Researcher: The starting design is a 76-residue minibinder with this sequence: SKEQEEKLEILYGMMEFARGSKRSSLKDLRRLLKKTSSKKKRKKYRKMIREVTRENRELMMKLAGMIRLVKLGLYN

Its target is a cupin from the Terrabacteria group: MPIYDQESLEPKEIHPGVKVRIMHGENIMMMLVDISPGATVPTHTHENEQAGRVLSGSFKLVIDGKEHDLKEGDHYMIPSNVPHSAHGTSSNSLALDIFSPPREDYKKL

Predicted structure:
């Protein structure tokens, strides 16, 4: 299906307080990520290039060891193989992440 | 109970995802460490290897604790 509405995707909790909704084609993956207050996406790397935008709330994004306090409307680019982590603040946040190529581990969720 | 079983299934799934993410990330970081002769970059990659390892251990401990609470009927 080329169209996804907000109600058609079931969130999957991949870490405590971190839920994702995955949409992908052959070469691009989109992911909606919900980060609950204080939740953490641990430091990791992947070959996939990653872009994103904060849709609501705020969170801290650590890229290559440098901390970035992000808020609604901010965009980010994470080059291939660059270590990164994400850390929730005192409120819920929502981001849209884009991966190319699609994350194979997320397809298995 | 059935509710207990469903919660445990989710928690065990998180553990497996975290193990895979750790394995993949350490493999990448070790490869990068082997490829570079830069003293600065090698120090950075070693630090990141330690950070990935520590964070994974902490996450696994948290998940194990949550699993114990579910088994005891104390986790919501």
């Amino acid at each position: 299906m080329p169209i996804y509405d907000q109600e058609s995707l079931e969130p999957k909790e991949i870490h405590p307080g971190v839920k994702v909704r995955i949409m992908h084609g052959e070469n691009i993956m989109m992911m909606l990520v919900d980060i609950s207050p204080g939740a953490t996406v641990p430091t990791h790397t992947h070959e996939n290039e990653q872009a994103g935008r904060v849709l609501s709330g705020s969170f801290k994004l650590v890229i290559d060891g440098k901390e970035h306090d992000l808020k609604e409307g901010d965009h980010y680019m994470i080059p291939s193989n660059v270590p990164h982590s994400a850390h929730g603040t005192s409120s819920n946040s929502l981001a849209l992440d884009i991966f190319s190529p699609p994350r194979e581990d997320y397809k298995k969720l | 109970s059935k509710e207990q079983e469903e919660k445990l299934e989710i928690l065990y799934g998180m553990m497996e995802f975290a193990r895979g993410s750790k394995r993949s990330s350490l493999k990448d970081l070790r490869r990068l460490l082997k490829k570079t002769s830069s003293k600065k970059k090698r120090k950075k990659y070693r630090k990141m290897i330690r950070e990935v390892t520590r964070e994974n251990r902490e996450l696994m401990m948290k998940l194990a604790g949550m699993i114990r609470l579910v088994k005891l009927g104390l986790y919501n």

How does the binder sit?

Modeller: Nothing here is measured in a lab; structures and outcomes alike are computed predictions. Two binder helices lie against a site made largely of loops. On helix 1, M14 and F17 cover the target's E13 to P16 stretch, with F17 also reaching target Y106 and L109. Binder S25, D28 and L29 meet the target loop around T45.

On helix 2, K44 forms a salt bridge with target D64, and M48 rests against target D64 and P83. Binder V52 and E55 meet target T43, while binder L59, K62, L63 and M66 gather around target P16. The best design so far serves as the template for each change.

Researcher: Does binding get worse or better with L29S and E55V together?

Modeller: Far worse, the prediction says, so the template stays. Binder L29 rests on target T45, and binder E55 hydrogen-bonds to the backbone and side chain of target T43. Serine offers less packing surface and valine cannot make those bonds. Either could matter, but the variant has no reliable placement to inspect.

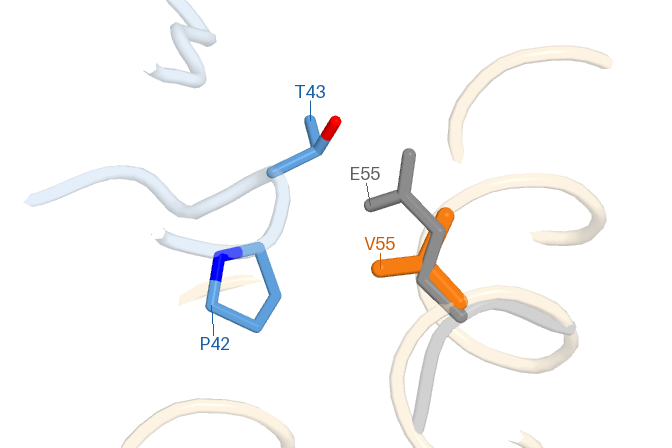
E55V near target P42 and T43, with the variant laid onto the earlier pose, the old side chain gray, the new one orange and target residues blue. The close-ups each come from a single predicted structure, whose polar contacts are dashed; some don't hold up in repeat predictions, and the text doesn't count them.

Researcher: Might S21M be expected to bind more poorly?

Modeller: No, it is predicted to bind far better. On helix 1, serine only grazes target H44, whereas methionine lies against target H15, P42 and H44. Its long, flexible, nonpolar side chain probably fills space among those rings. This becomes the template.

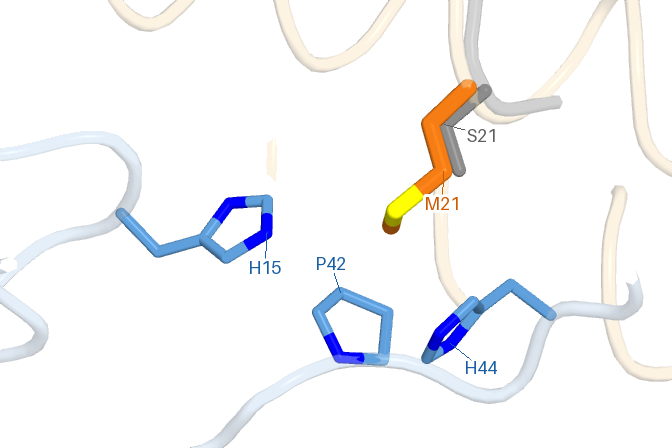
S21M with target H15, P42 and H44.

Researcher: Could A18G boost binding?

Modeller: No, predicted binding stays about level, and the template keeps alanine. Neither residue makes a lasting target contact from this spot on helix 1, which may be why the methyl group matters little.

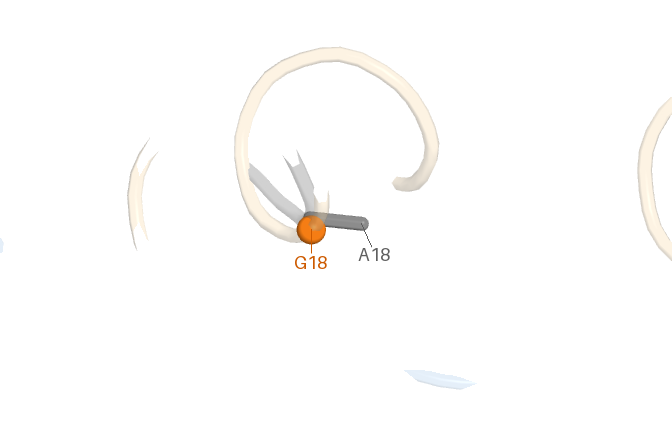
A18G, with no target residue near enough to draw.

Researcher: Is binding worse or better with S25Q?

Modeller: Much worse, by prediction. Binder S25 nestles against target H44 and hydrogen-bonds to the backbone of target T45. Glutamine is also polar, but may be too long for so close an approach. Its own contacts are unknown because the variant's position is uncertain.

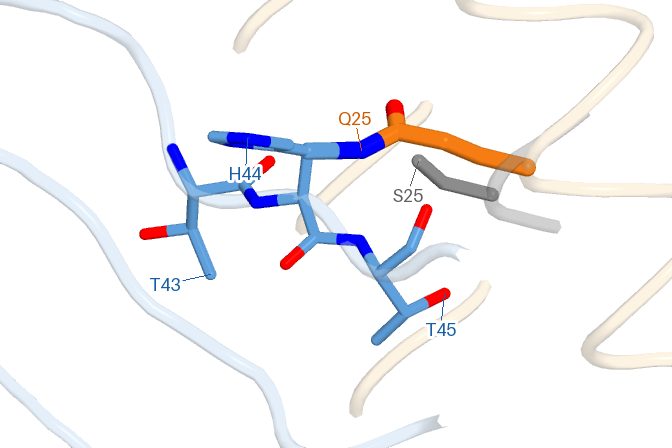
S25Q with target T43, H44 and T45.

Researcher: Might M14F weaken binding?

Modeller: Yes, far poorer binding is expected. Both residues touch target E13, I14, H15 and P16, but with phenylalanine, binder K62, L63 and M66 lose contact with target P16. A rigid ring on helix 1 may keep helix 2 from settling there.

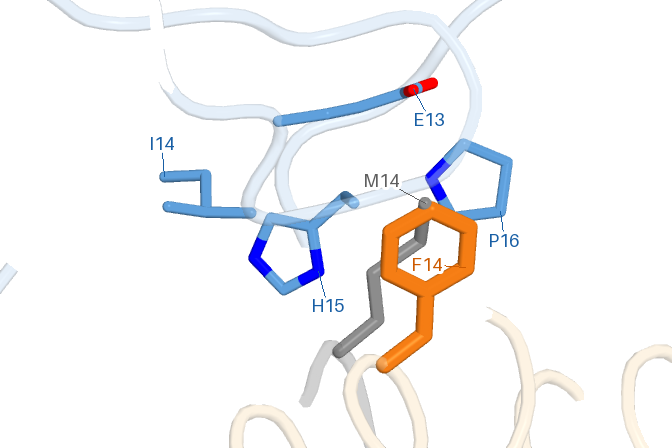
M14F with target E13, I14, H15 and P16.

Researcher: Could F17M with R31K strengthen binding?

Modeller: No, the pair sharply reduces predicted binding. Binder F17 contacts target I14, H15, D105 and Y106, while methionine keeps only I14. Further along helix 1, R31 hydrogen-bonds to target N81, while lysine finds no steady partner. Binder L29 and E55 gain contacts with target P83 and P42 respectively, apparently without compensating. Neither change can be blamed alone.

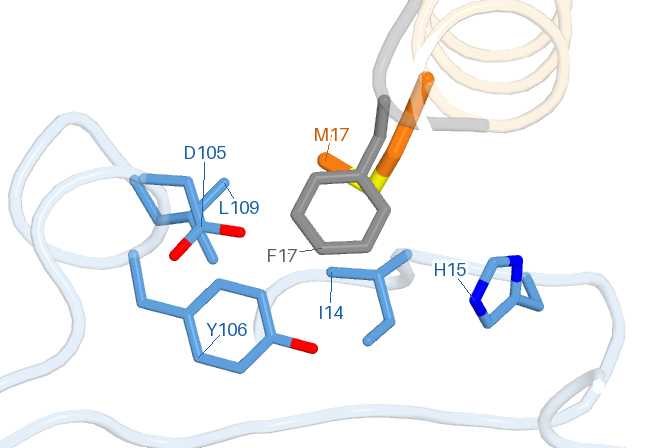
F17M with target I14, H15, D105, Y106 and L109.

Researcher: Does M48D make binding worse or better?

Modeller: Better, as modelled, and it joins S21M in the template. On helix 2, methionine's contact with target P83 gives way to an aspartate near the equally negative target D64, which would normally be unfavorable. Binder E51 does gain contact with target T43, but the contacts don't readily explain the improvement.

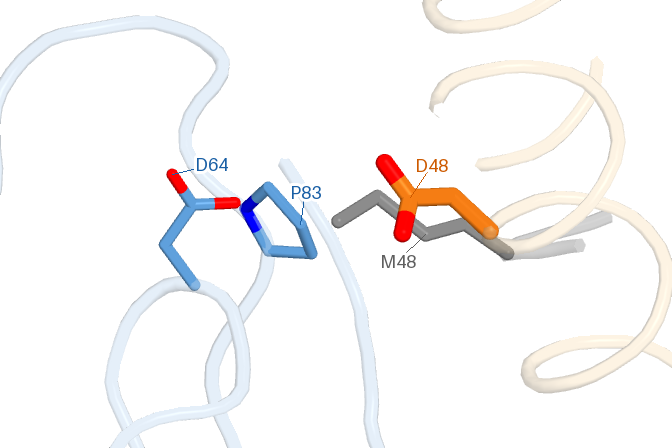
M48D with target D64 and P83.

Researcher: Would L59F be expected to bind more poorly?

Modeller: Yes, predicted binding is much poorer. Leucine on helix 2 touches target P16 and P42. Phenylalanine adds target H15, and binder S25 gains packing against target T45. However, binder M21 loses target H15 and binder K62 loses target P16, suggesting that the ring displaces useful neighbors.

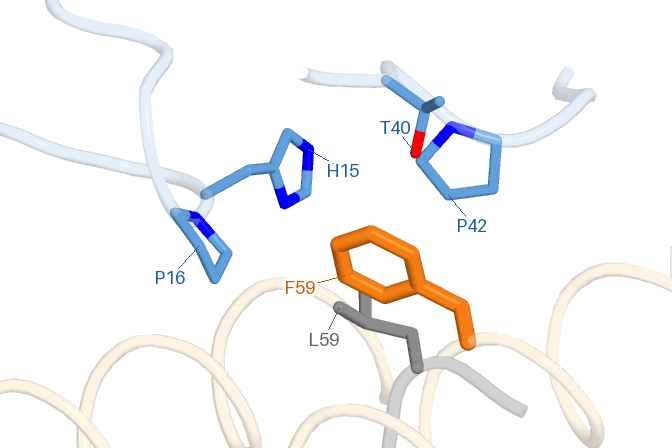
L59F with target H15, P16, T40 and P42.

Researcher: Could F17I with M66F boost binding?

Modeller: No, a large drop is predicted. Isoleucine at binder position 17 keeps target I14, D105, Y106 and L109 but loses H15. At binder position 66, phenylalanine fails to hold methionine's contact with target P16. The binder also sits differently, so the loss can't be traced to either change alone.

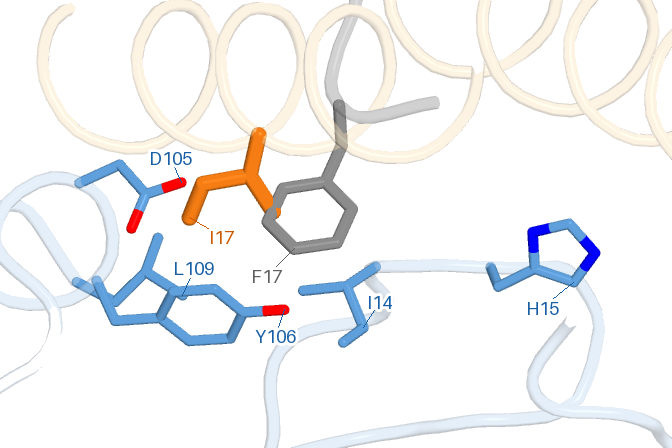
F17I with target I14, H15, D105, Y106 and L109.

Researcher: Is binding worse or better with R31K and K62A?

Modeller: Far worse in the prediction. In this template, binder R31 forms a salt bridge with target E47, and binder K62 leans on target P16. Lysine keeps arginine's charge with less reach, and alanine removes most of a long side chain. Both could contribute, though no dependable arrangement emerges for the variant.

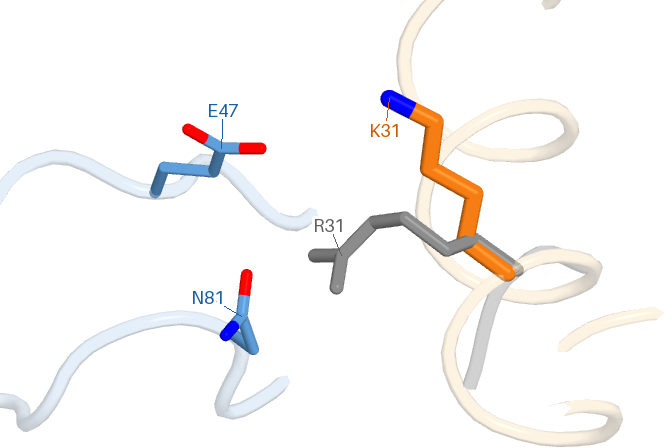
R31K near target E47 and N81, with the variant laid onto the earlier pose.

Researcher: Might L32H bind more poorly?

Modeller: No, similar binding is expected, and leucine stays. Both side chains reach from helix 1 to target N81, so this contact seems to accept a polar ring as readily as a nonpolar branch.

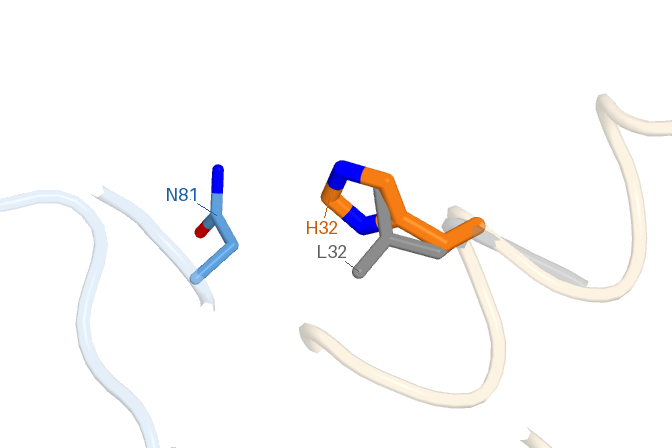
L32H with target N81.

Researcher: Could M21Y improve binding?

Modeller: No, it greatly reduces computed binding. Tyrosine keeps methionine's contacts with target H15, P42 and H44, adds target Y106, and hydrogen-bonds to both H44 and Y106. Those contacts don't explain the loss. Perhaps a stiff, polar ring is costly to accommodate where methionine can bend.

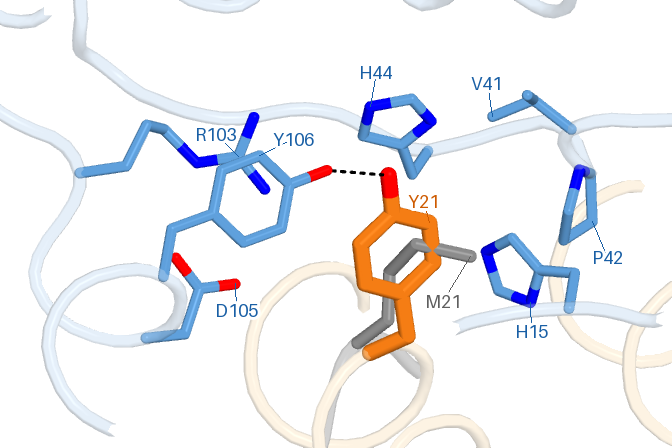
M21Y with target H15, V41, P42, H44, R103, D105 and Y106.

Researcher: Do F17Y and S25H together make binding worse or better?

Modeller: Much worse, as predicted, with no trustworthy placement on the target. Tyrosine adds a hydroxyl to the ring lying among target I14, H15, D105, Y106 and L109. Histidine adds bulk where serine meets target H44 and T45. Crowding there would agree with S25Q, but the two effects aren't separated.

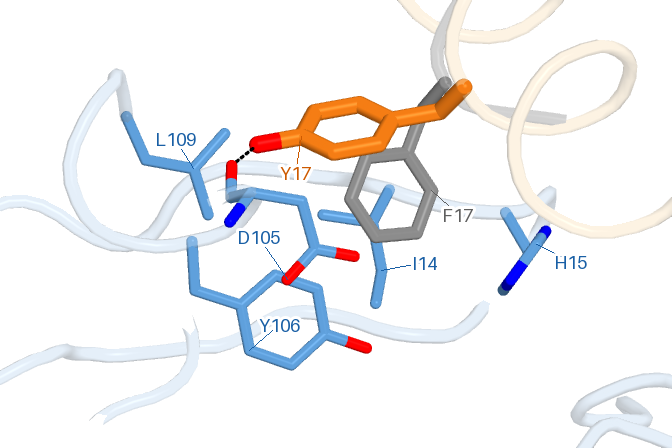
F17Y with target I14, H15, D105, Y106 and L109.

Researcher: Might L29F lower affinity?

Modeller: Yes, poorer binding is expected. Phenylalanine keeps leucine's contact with target T45 and extends from helix 1 to target P83. No lost contact accounts for the result, though the larger ring may fit these loops less comfortably.

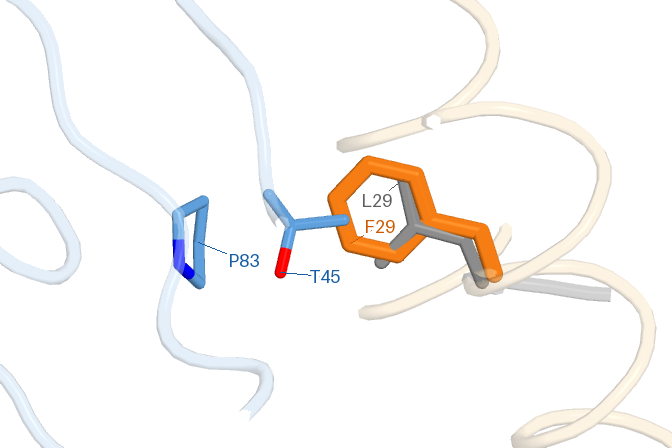
L29F with target T45 and P83.

Researcher: Could E55N boost binding?

Modeller: No, it is predicted to reduce it. Glutamate on helix 2 touches and hydrogen-bonds to target T43. Asparagine instead touches target P16, and the binder adopts a different pose. The shorter, neutral side chain may be unable to anchor the helix at T43.

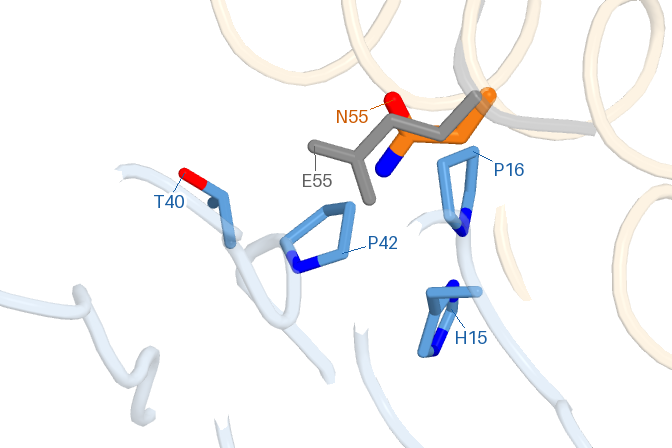
E55N near target H15, P16, T40 and P42, with the old binder laid onto the new pose.

Researcher: Does binding get worse or better with D28N and E51T?

Modeller: Better, by prediction, and both enter the template. Binder D28 hydrogen-bonds to target T45 but lies near negatively charged target E47. Asparagine keeps that bond, sheds the charge and also bonds to target N81. On helix 2, threonine touches target T43 as glutamate does. Relief of repulsion is plausible, but neither change is tested alone.

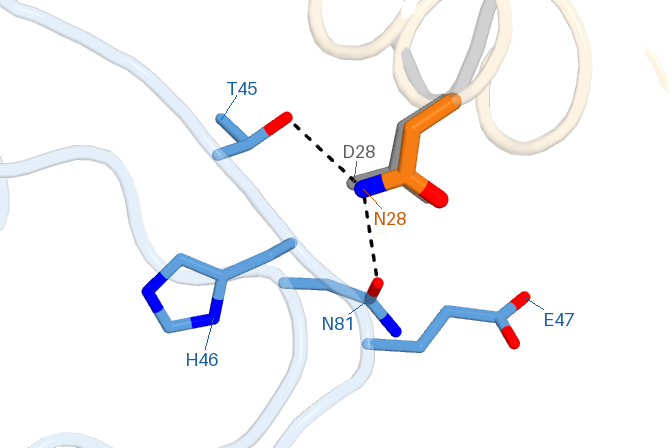
D28N with target T45, H46, E47 and N81.

Researcher: Might S25R be expected to bind more poorly?

Modeller: Yes, far weaker binding is predicted, so serine stays. Binder S25 lies against target H44 and bonds to the backbone of target T45, while its own backbone also bonds to that threonine. The arginine variant cannot be placed with confidence. Like glutamine and histidine, arginine is probably too large here.

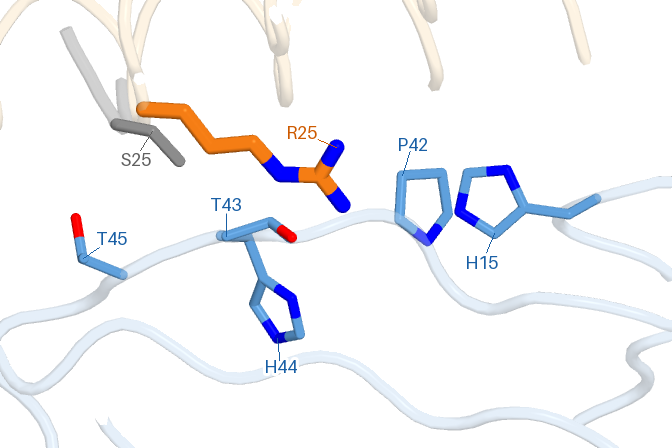
S25R with target H15, P42, T43, H44 and T45.

Researcher: Which design ranks best overall?

Modeller: The one carrying S21M, D28N, M48D and E51T. It is predicted to bind far better than the start, with a confidently modelled interface. Its sequence is: SKEQEEKLEILYGMMEFARGMKRSSLKNLRRLLKKTSSKKKRKKYRKDIRTVTRENRELMMKLAGMIRLVKLGLYN

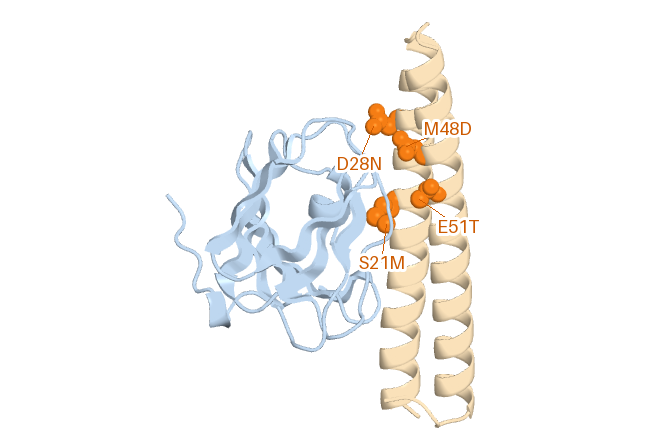
The whole final complex, with the target pale blue, the binder pale orange and side chains that differ from the start as orange spheres.

Researcher: What does this target want from a binder?

Modeller: The predictions favor well-fitted nonpolar side chains around target H15, P16 and P42: flexible methionines at binder positions 14 and 21, and leucine at 59. Binder K62, L63 and M66 complete the cover of target P16, while binder F17 spans from the target's strand to its helix at Y106. The evidence for F17, K62 and M66 comes from contacts and paired changes.

Along the target's T43 to E47 loop, they favor polar groups of suitable length: a small serine at binder position 25 and glutamate at 55, both bonding to exposed backbone. Binder L29 supplies packing, and binder R31 pairs with target E47. On the binder, N28 and T51 are favored together, D48 is favored for unclear reasons, and positions 18 and 32 tolerate the changes tried.

The predictions argue against enlarging binder position 25, shortening 55, or placing aromatic rings at 14, 21, 29 or 59. Several of those rings touch more of the target yet lower predicted binding, so judge an added contact by how the whole interface responds.